Biochemist: The target is a bacterial polymerase beta nucleotidyltransferase domain-containing protein, possibly just one domain of it.

Target sequence: MLDIQPQHLVIVQQILQTYLPNYEVWAFGSRVKGTATTFSDLDLVIISEQPLDLRTLCQVENAFSESDLPYTVDVVDWVATSQKFQQIIKQKYVVIQAKSS

Starting nanobody: QVQLQESGGGLVQPGGSLRLSCAASGFTFSDDVMYWVRQAPGEGREWVSVIDVSGDTTYYADSVKGRFTIARDNVKNTLYLLMDSLKSDDTAVYYCAAIIWNEERIVIKMHWGQGTQVTVSS

A model of the two together, with the target as the first chain:
């Protein structure tokens, strides 16, 4: 279960489809664990098999910053996460974008 | 406070070799994935190599595969990049980097060192 308003989810999915269309993306953290407040960050991880292009990550972060979302969207590259944090993320996440071809 | 300090850069002829080092402190080095990133004059930053926490999984940019080797020493909290067969296109400032996580609050910002200059010219 993802604690996000439907209109916010549309914004998130549109940005992800624009810049990261071929990646599976998971939400995790407080908005998935049921501990979020109104202004809690939205935490996303991009399920990569190789490090993401740093310019693409910057574009995604800028797009979220310029959006109408009332909170920060934190985007992290799966390859850049430690095994410890990958195990934490795997305990509870929601798929918000499936990999497409 | 996170500190990353690169060293080992310098001027080298094409075909030469260098070993870069990155001393890390202020976080649990052995728990974090580490990067080498470079920035050539007038260019954006690009990742060069990535190494997982154990050192068992490594990634290389296509431009450096077979020439560069990433390694880590989790006892000394030090990251290495062994650069062989250097070319003029490898001229750049080289940075080590990590994303530092707090379990209660995720901070998604790469922490960078100050960089070390590598210049490959005849």
């Amino acid at each position: 279960m993802l604690d996000i308003q439907p209109q916010h989810l549309v914004i998130v999915q549109q940005i992800l489809q624009t810049y990261l269309p071929n990646y599976e993306v998971w939400a995790f953290g407080s908005r998935v664990k049921g501990t979020a407040t109104t202004f809690s960050d939205l935490d996303l991880v991009i399920i990569s098999e190789q490090p993401l292009d740093l310019r693409t990550l910057c574009q995604v972060e800028n797009a979220f910053s310029e959006s109408d979302l009332p909170y920060t969207v934190d985007v992290v590259d799966w390859v850049a996460t430690s095994q410890k944090f990958q195990q934490i993320i795997k305990q509870k996440y929601v798929v918000i974008q499936a990999k497409s071809s | 406070q996170v500190q990353l300090q690169e060293s080992g850069g310098g001027l080298v002829q094409p075909g030469g070799s260098l070993r870069l080092s990155c001393a890390a402190s202020g976080f649990t080095f052995s728990d974090d994935v580490m990067y080498w990133v470079r920035q050539a004059p007038g260019e954006g930053r690009e990742w060069v190599s990535v190494i997982d926490v154990s050192g068992d999984t490594t990634y290389y940019a296509d431009s450096v595969k077979g020439r560069f080797t990433i390694a880590r020493d989790n006892v000394k909290n030090t990251l290495y990049l062994l650069m062989d067969s250097l070319k003029s296109d490898d001229t750049a400032v080289y940075y080590c980097a990590a994303i530092i996580w707090n379990e209660e609050r995720i901070v998604i910002k790469m922490h960078w060192g100050q960089g070390t200059q590598v210049t490959v010219s005849s």

Numbering is sequential along each chain, without an antibody scheme. What is the site like?

Structural biologist: It includes the target's acidic D41, D43 and D74, hydrophobic F28, F85 and I88, and surfaces around P51 and A80. Every structure and binding effect here is computed, not measured.

Biochemist: The first trial is Y35V + Y59S. The binder's Y35, in CDR1, touches target A80, while Y59, in CDR2, touches Q50, P51 and V79.

Structural biologist: The pair is predicted to bind worse, with no reliable placement on the target. Losing aromatic surface may hurt, but the mutations' effects can't be separated.

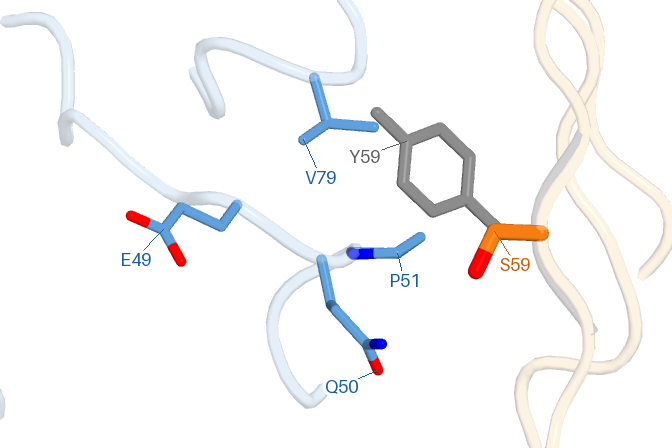
Y59S overlaid on the parent's pose near target Q50, P51 and V79, with the old side chain gray, the new orange and target residues blue. Throughout, dashed lines are the polar contacts of just the one model drawn; the text follows the consensus of the predictions, so the two can differ.

Biochemist: What about R105F? This CDR3 arginine forms salt bridges with target D41 and D74.

Structural biologist: It is predicted to bind worse, and its position is uncertain. Phenylalanine cannot pair with those carboxylates, which probably explains it.

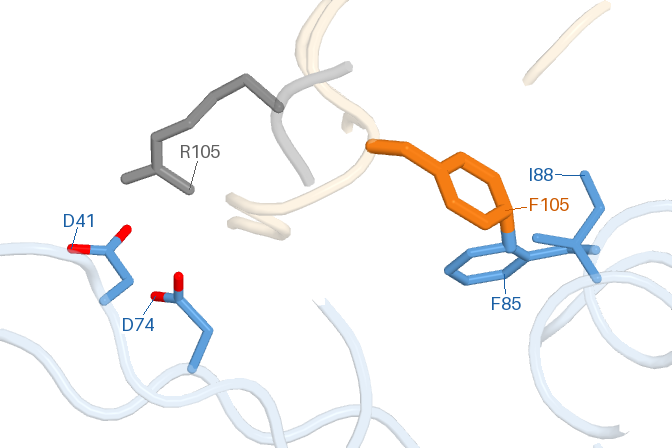
R105F near target D41 and D74.

Biochemist: W101H changes a CDR3 tryptophan resting against target F85.

Structural biologist: This is predicted to bind better and becomes the parent, the design carried forward. H101 touches T81, S82 and F85 and hydrogen-bonds to the S82 backbone, while binder D31 loses its bond there. Binder I106 also gains target I88, and I108 gains T81. A smaller, polar ring seems to suit this loop.

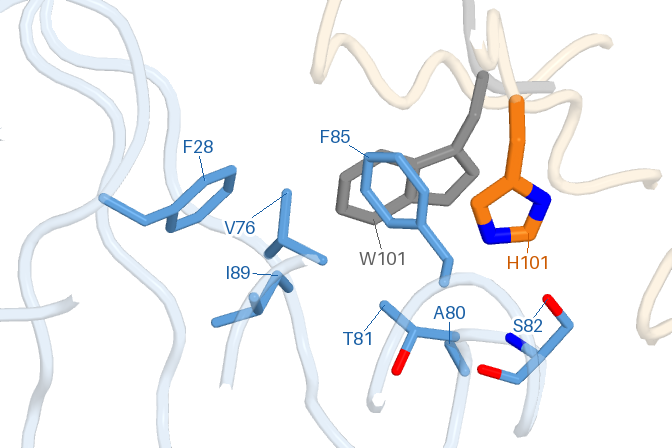
W101H beside target T81, S82 and F85.

Biochemist: And V33A, where the CDR1 valine meets target A80?

Structural biologist: It is predicted to bind far worse than the parent. No dependable complex emerges; alanine may be too short to reach the small A80 side chain.

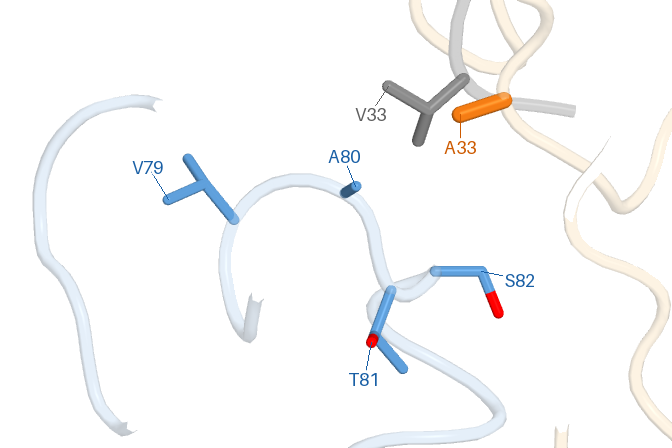
V33A near target A80.

Biochemist: In V50A + V107K, CDR2's V50 touches target P51, while CDR3's V107 has no consistent partner.

Structural biologist: The variant is predicted to bind far worse and has no settled orientation. Lost packing against P51 could matter, though this trial isolates neither mutation.

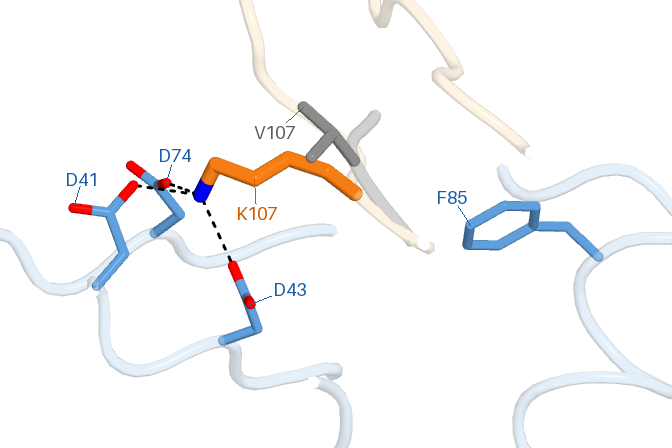
V107K near target D41, D43 and D74.

Biochemist: I106L + V107K pairs that lysine with a mutation at CDR3's I106, which touches target F28 and I88.

Structural biologist: The combination is predicted to bind better and is the new parent. L106 keeps both contacts and adds F85, while K107 forms salt bridges with D41, D43 and D74. Binder E103 gains target I88, and I108 loses T81. Charge pairing and hydrophobic fit may both help. Since lysine is accommodated here, V50A looks the likelier problem in the previous trial.

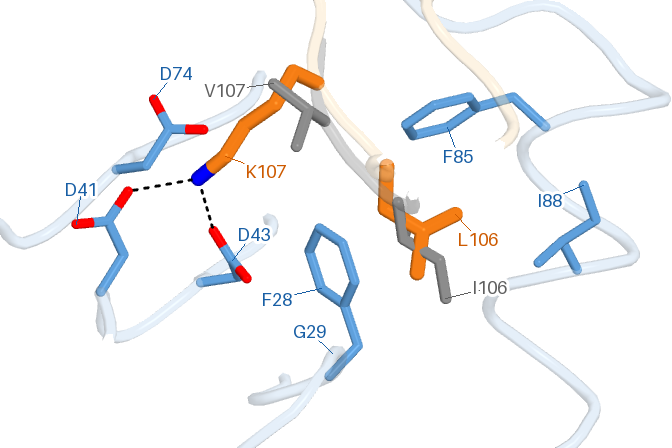
I106L + V107K among target F28, D41, D43, D74, F85 and I88.

Biochemist: Y59N replaces the tyrosine lying against target Q50, P51 and V79.

Structural biologist: With asparagine, the nanobody is predicted to bind far worse and can't be placed reliably. A short amide probably cannot replace a broad ring against proline and valine.

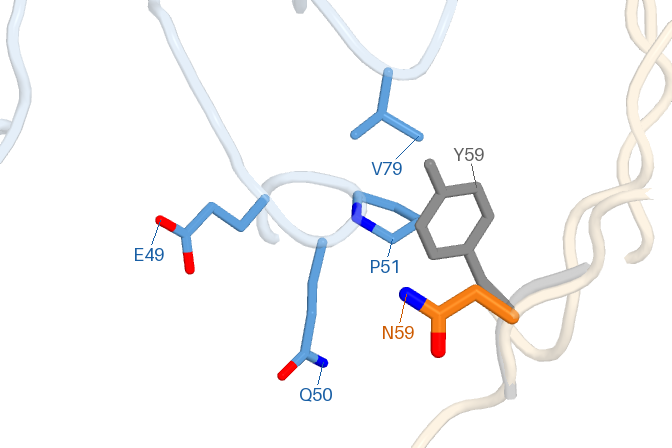
Y59N overlaid on the parent's pose beside target Q50, P51 and V79.

Biochemist: How about V50M + H101V? V50 meets target P51, and H101 meets T81, S82 and F85.

Structural biologist: That design is predicted to bind far worse, leaving its contacts uncertain. Methionine might crowd P51, and valine's side chain cannot hydrogen-bond to S82. Either could be responsible.

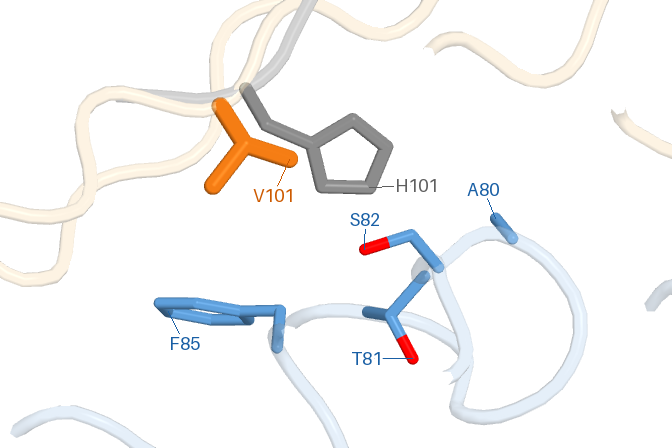
H101V near target T81, S82 and F85.

Biochemist: V33H + I108M alters the valine against target A80 and the CDR3 isoleucine against V76 and F85.

Structural biologist: It is predicted to bind far worse, without a trustworthy arrangement. Taken with V33A, this hints that position 33 needs valine's size, but I108M could also be at fault.

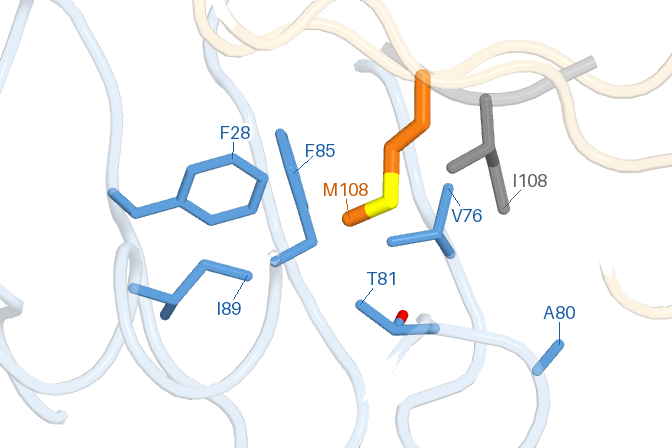
I108M near target V76 and F85.

Biochemist: K107Q changes the lysine paired with target D41, D43 and D74.

Structural biologist: The glutamine variant is predicted to bind far worse. Its geometry is unresolved, but a neutral amide cannot form salt bridges, so charge likely matters.

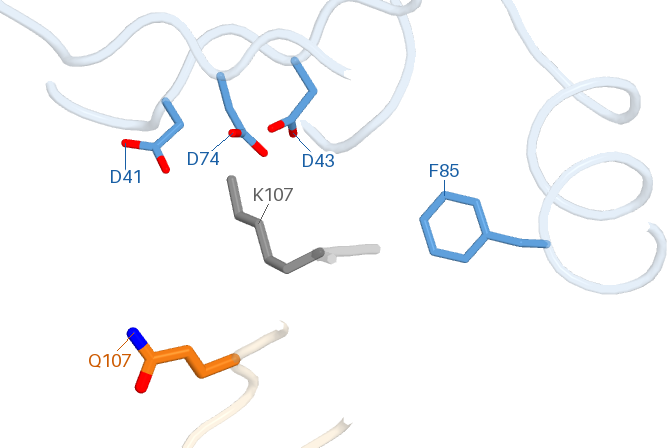
K107Q overlaid on the parent's pose near target D41, D43 and D74.

Biochemist: And H101I, at the histidine that touches target T81 and F85 and bonds to S82?

Structural biologist: It is predicted to bind far worse. I101 touches V76 and T81, without the hydrogen bond, and the nanobody shifts. Binder I108 gains target F28, but framework W47 loses its packing and hydrogen bond with P51, and Y59 loses V79. Histidine's compact polar ring may help align the wider interface.

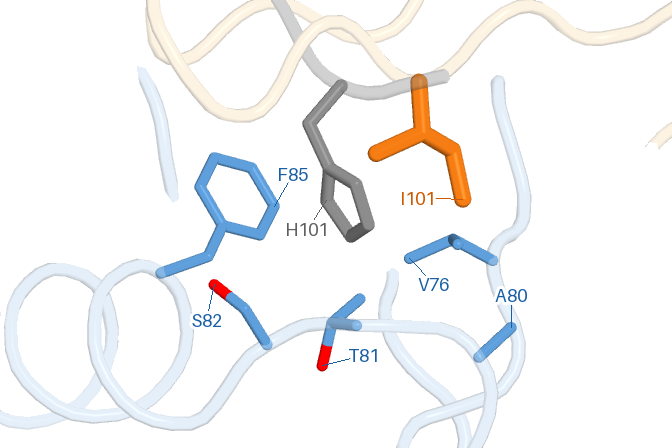
H101I near target V76, T81, S82 and F85.

Biochemist: K107R returns to the lysine bridging target D41, D43 and D74.

Structural biologist: With arginine, the design is predicted to bind far worse. It pairs with D41 and D74 but misses D43. Charge alone seems insufficient; lysine's smaller tip may fit the cluster better.

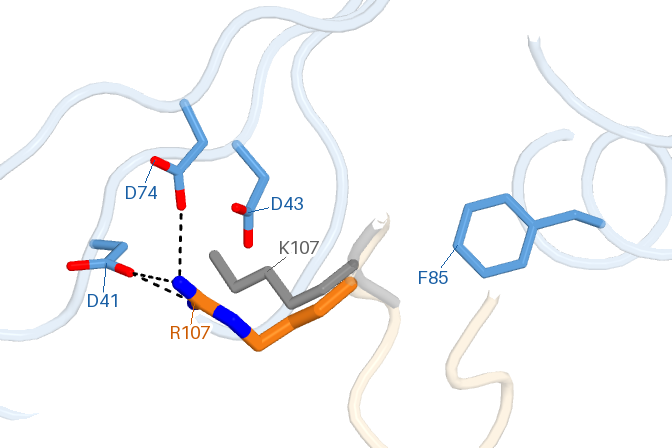
K107R beside target D41, D43 and D74.

Biochemist: What of D31R, at a CDR1 aspartate that only grazes target S82?

Structural biologist: This mutant is predicted to bind far worse. Arginine also just brushes S82, so the contacts don't explain the loss.

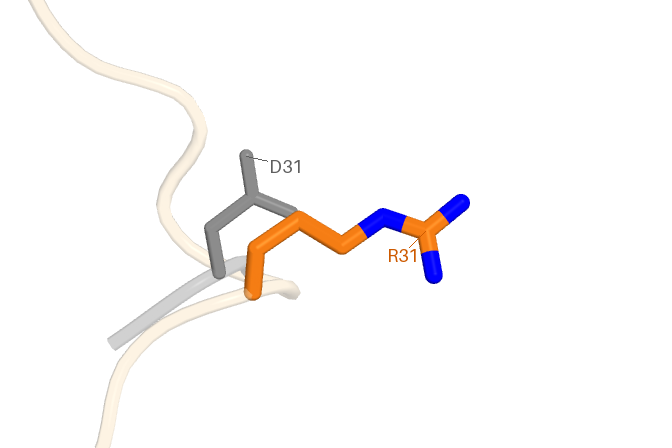
D31R, with no target residue close enough to draw.

Biochemist: Y59E + N102L changes the tyrosine against target Q50, P51 and V79, and a CDR3 asparagine that skims F85.

Structural biologist: Together they are predicted to bind far worse, with no clear docking position. Glutamate probably suits that largely nonpolar patch poorly, consistent with the other Y59 replacements, although N102L may contribute.

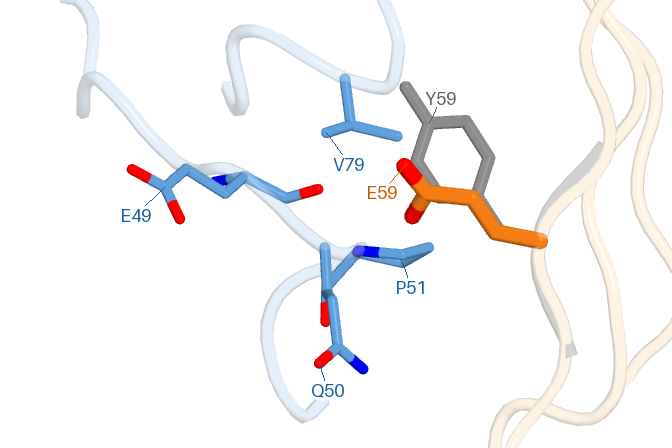
Y59E overlaid on the parent's pose near target E49, Q50, P51 and V79.

Biochemist: I99A shortens a CDR3 isoleucine touching target A80.

Structural biologist: It is predicted to bind far better and becomes the parent. A99 still touches A80, and binder H101 gains a hydrogen bond to the A80 backbone. Binder I108 trades target V76 for T81. Less bulk may let CDR3 settle more favorably.

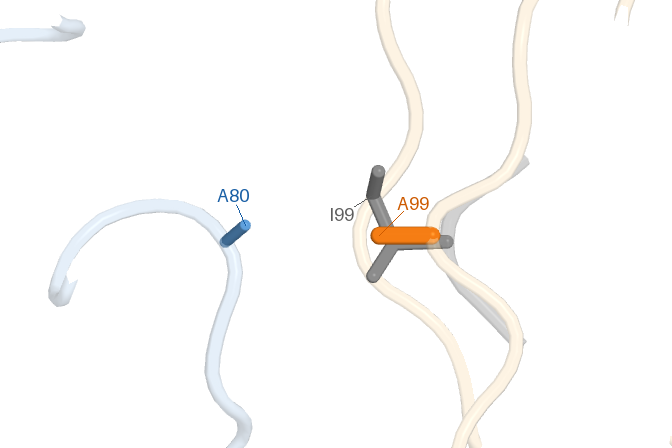
I99A beside target A80.

Biochemist: And S54G, at a CDR2 serine with no lasting target contact?

Structural biologist: It is predicted to bind about as well as the parent, which stays. Glycine finds no regular partner either, probably explaining the lack of change.

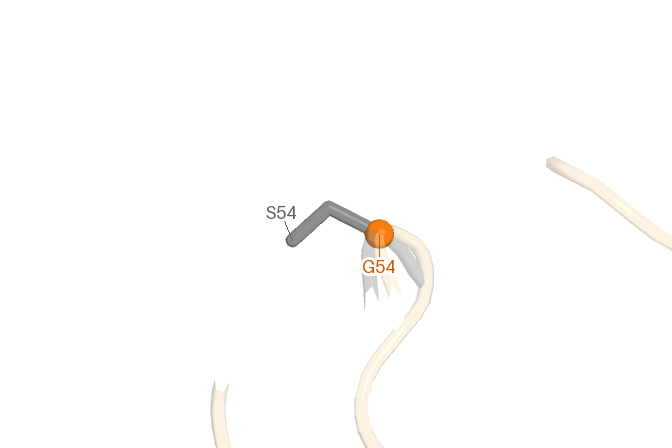
S54G, with no target residue near enough to show.

Biochemist: Which design comes out best overall?

Structural biologist: The one carrying I99A + W101H + I106L + V107K. It is predicted to bind far better than the start, with a confidently modelled interface.

Final sequence: QVQLQESGGGLVQPGGSLRLSCAASGFTFSDDVMYWVRQAPGEGREWVSVIDVSGDTTYYADSVKGRFTIARDNVKNTLYLLMDSLKSDDTAVYYCAAAIHNEERLKIKMHWGQGTQVTVSS

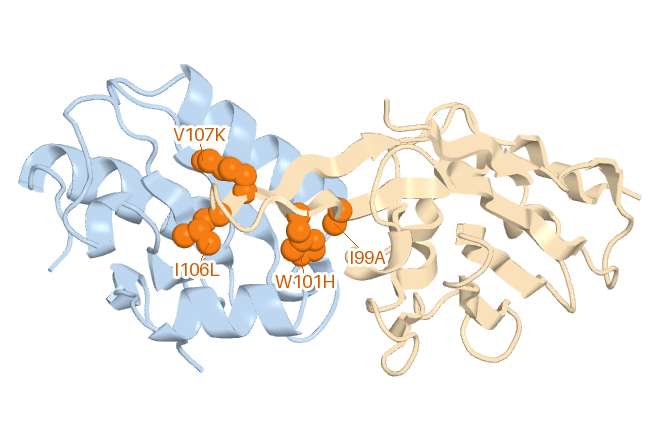
The final complex, with the target pale blue, the binder pale orange and side chains that differ from the start as orange spheres.

Biochemist: So what does this target want from a binder?

Structural biologist: In CDR3, the predictions favor a small residue at 99 against target A80, and histidine at 101 to bond with the A80 and S82 backbones. They favor leucine at 106 against F28, F85 and I88, together with lysine at 107 among D41, D43 and D74. Binder I108 adds packing against T81 and F85, and E103 pairs with target K84.

Elsewhere, they favor keeping the binder's hydrophobic and aromatic side chains: V33 and Y35 against target A80, V37 against L54, and W47, V50 and Y59 around P51.

They argue against shrinking V33, swapping Y59's ring for a small polar or acidic group, putting an aliphatic residue at 101, or replacing K107 with glutamine or even arginine. R105F and D31R are also disfavored, although neither position is among the final design's main contacts.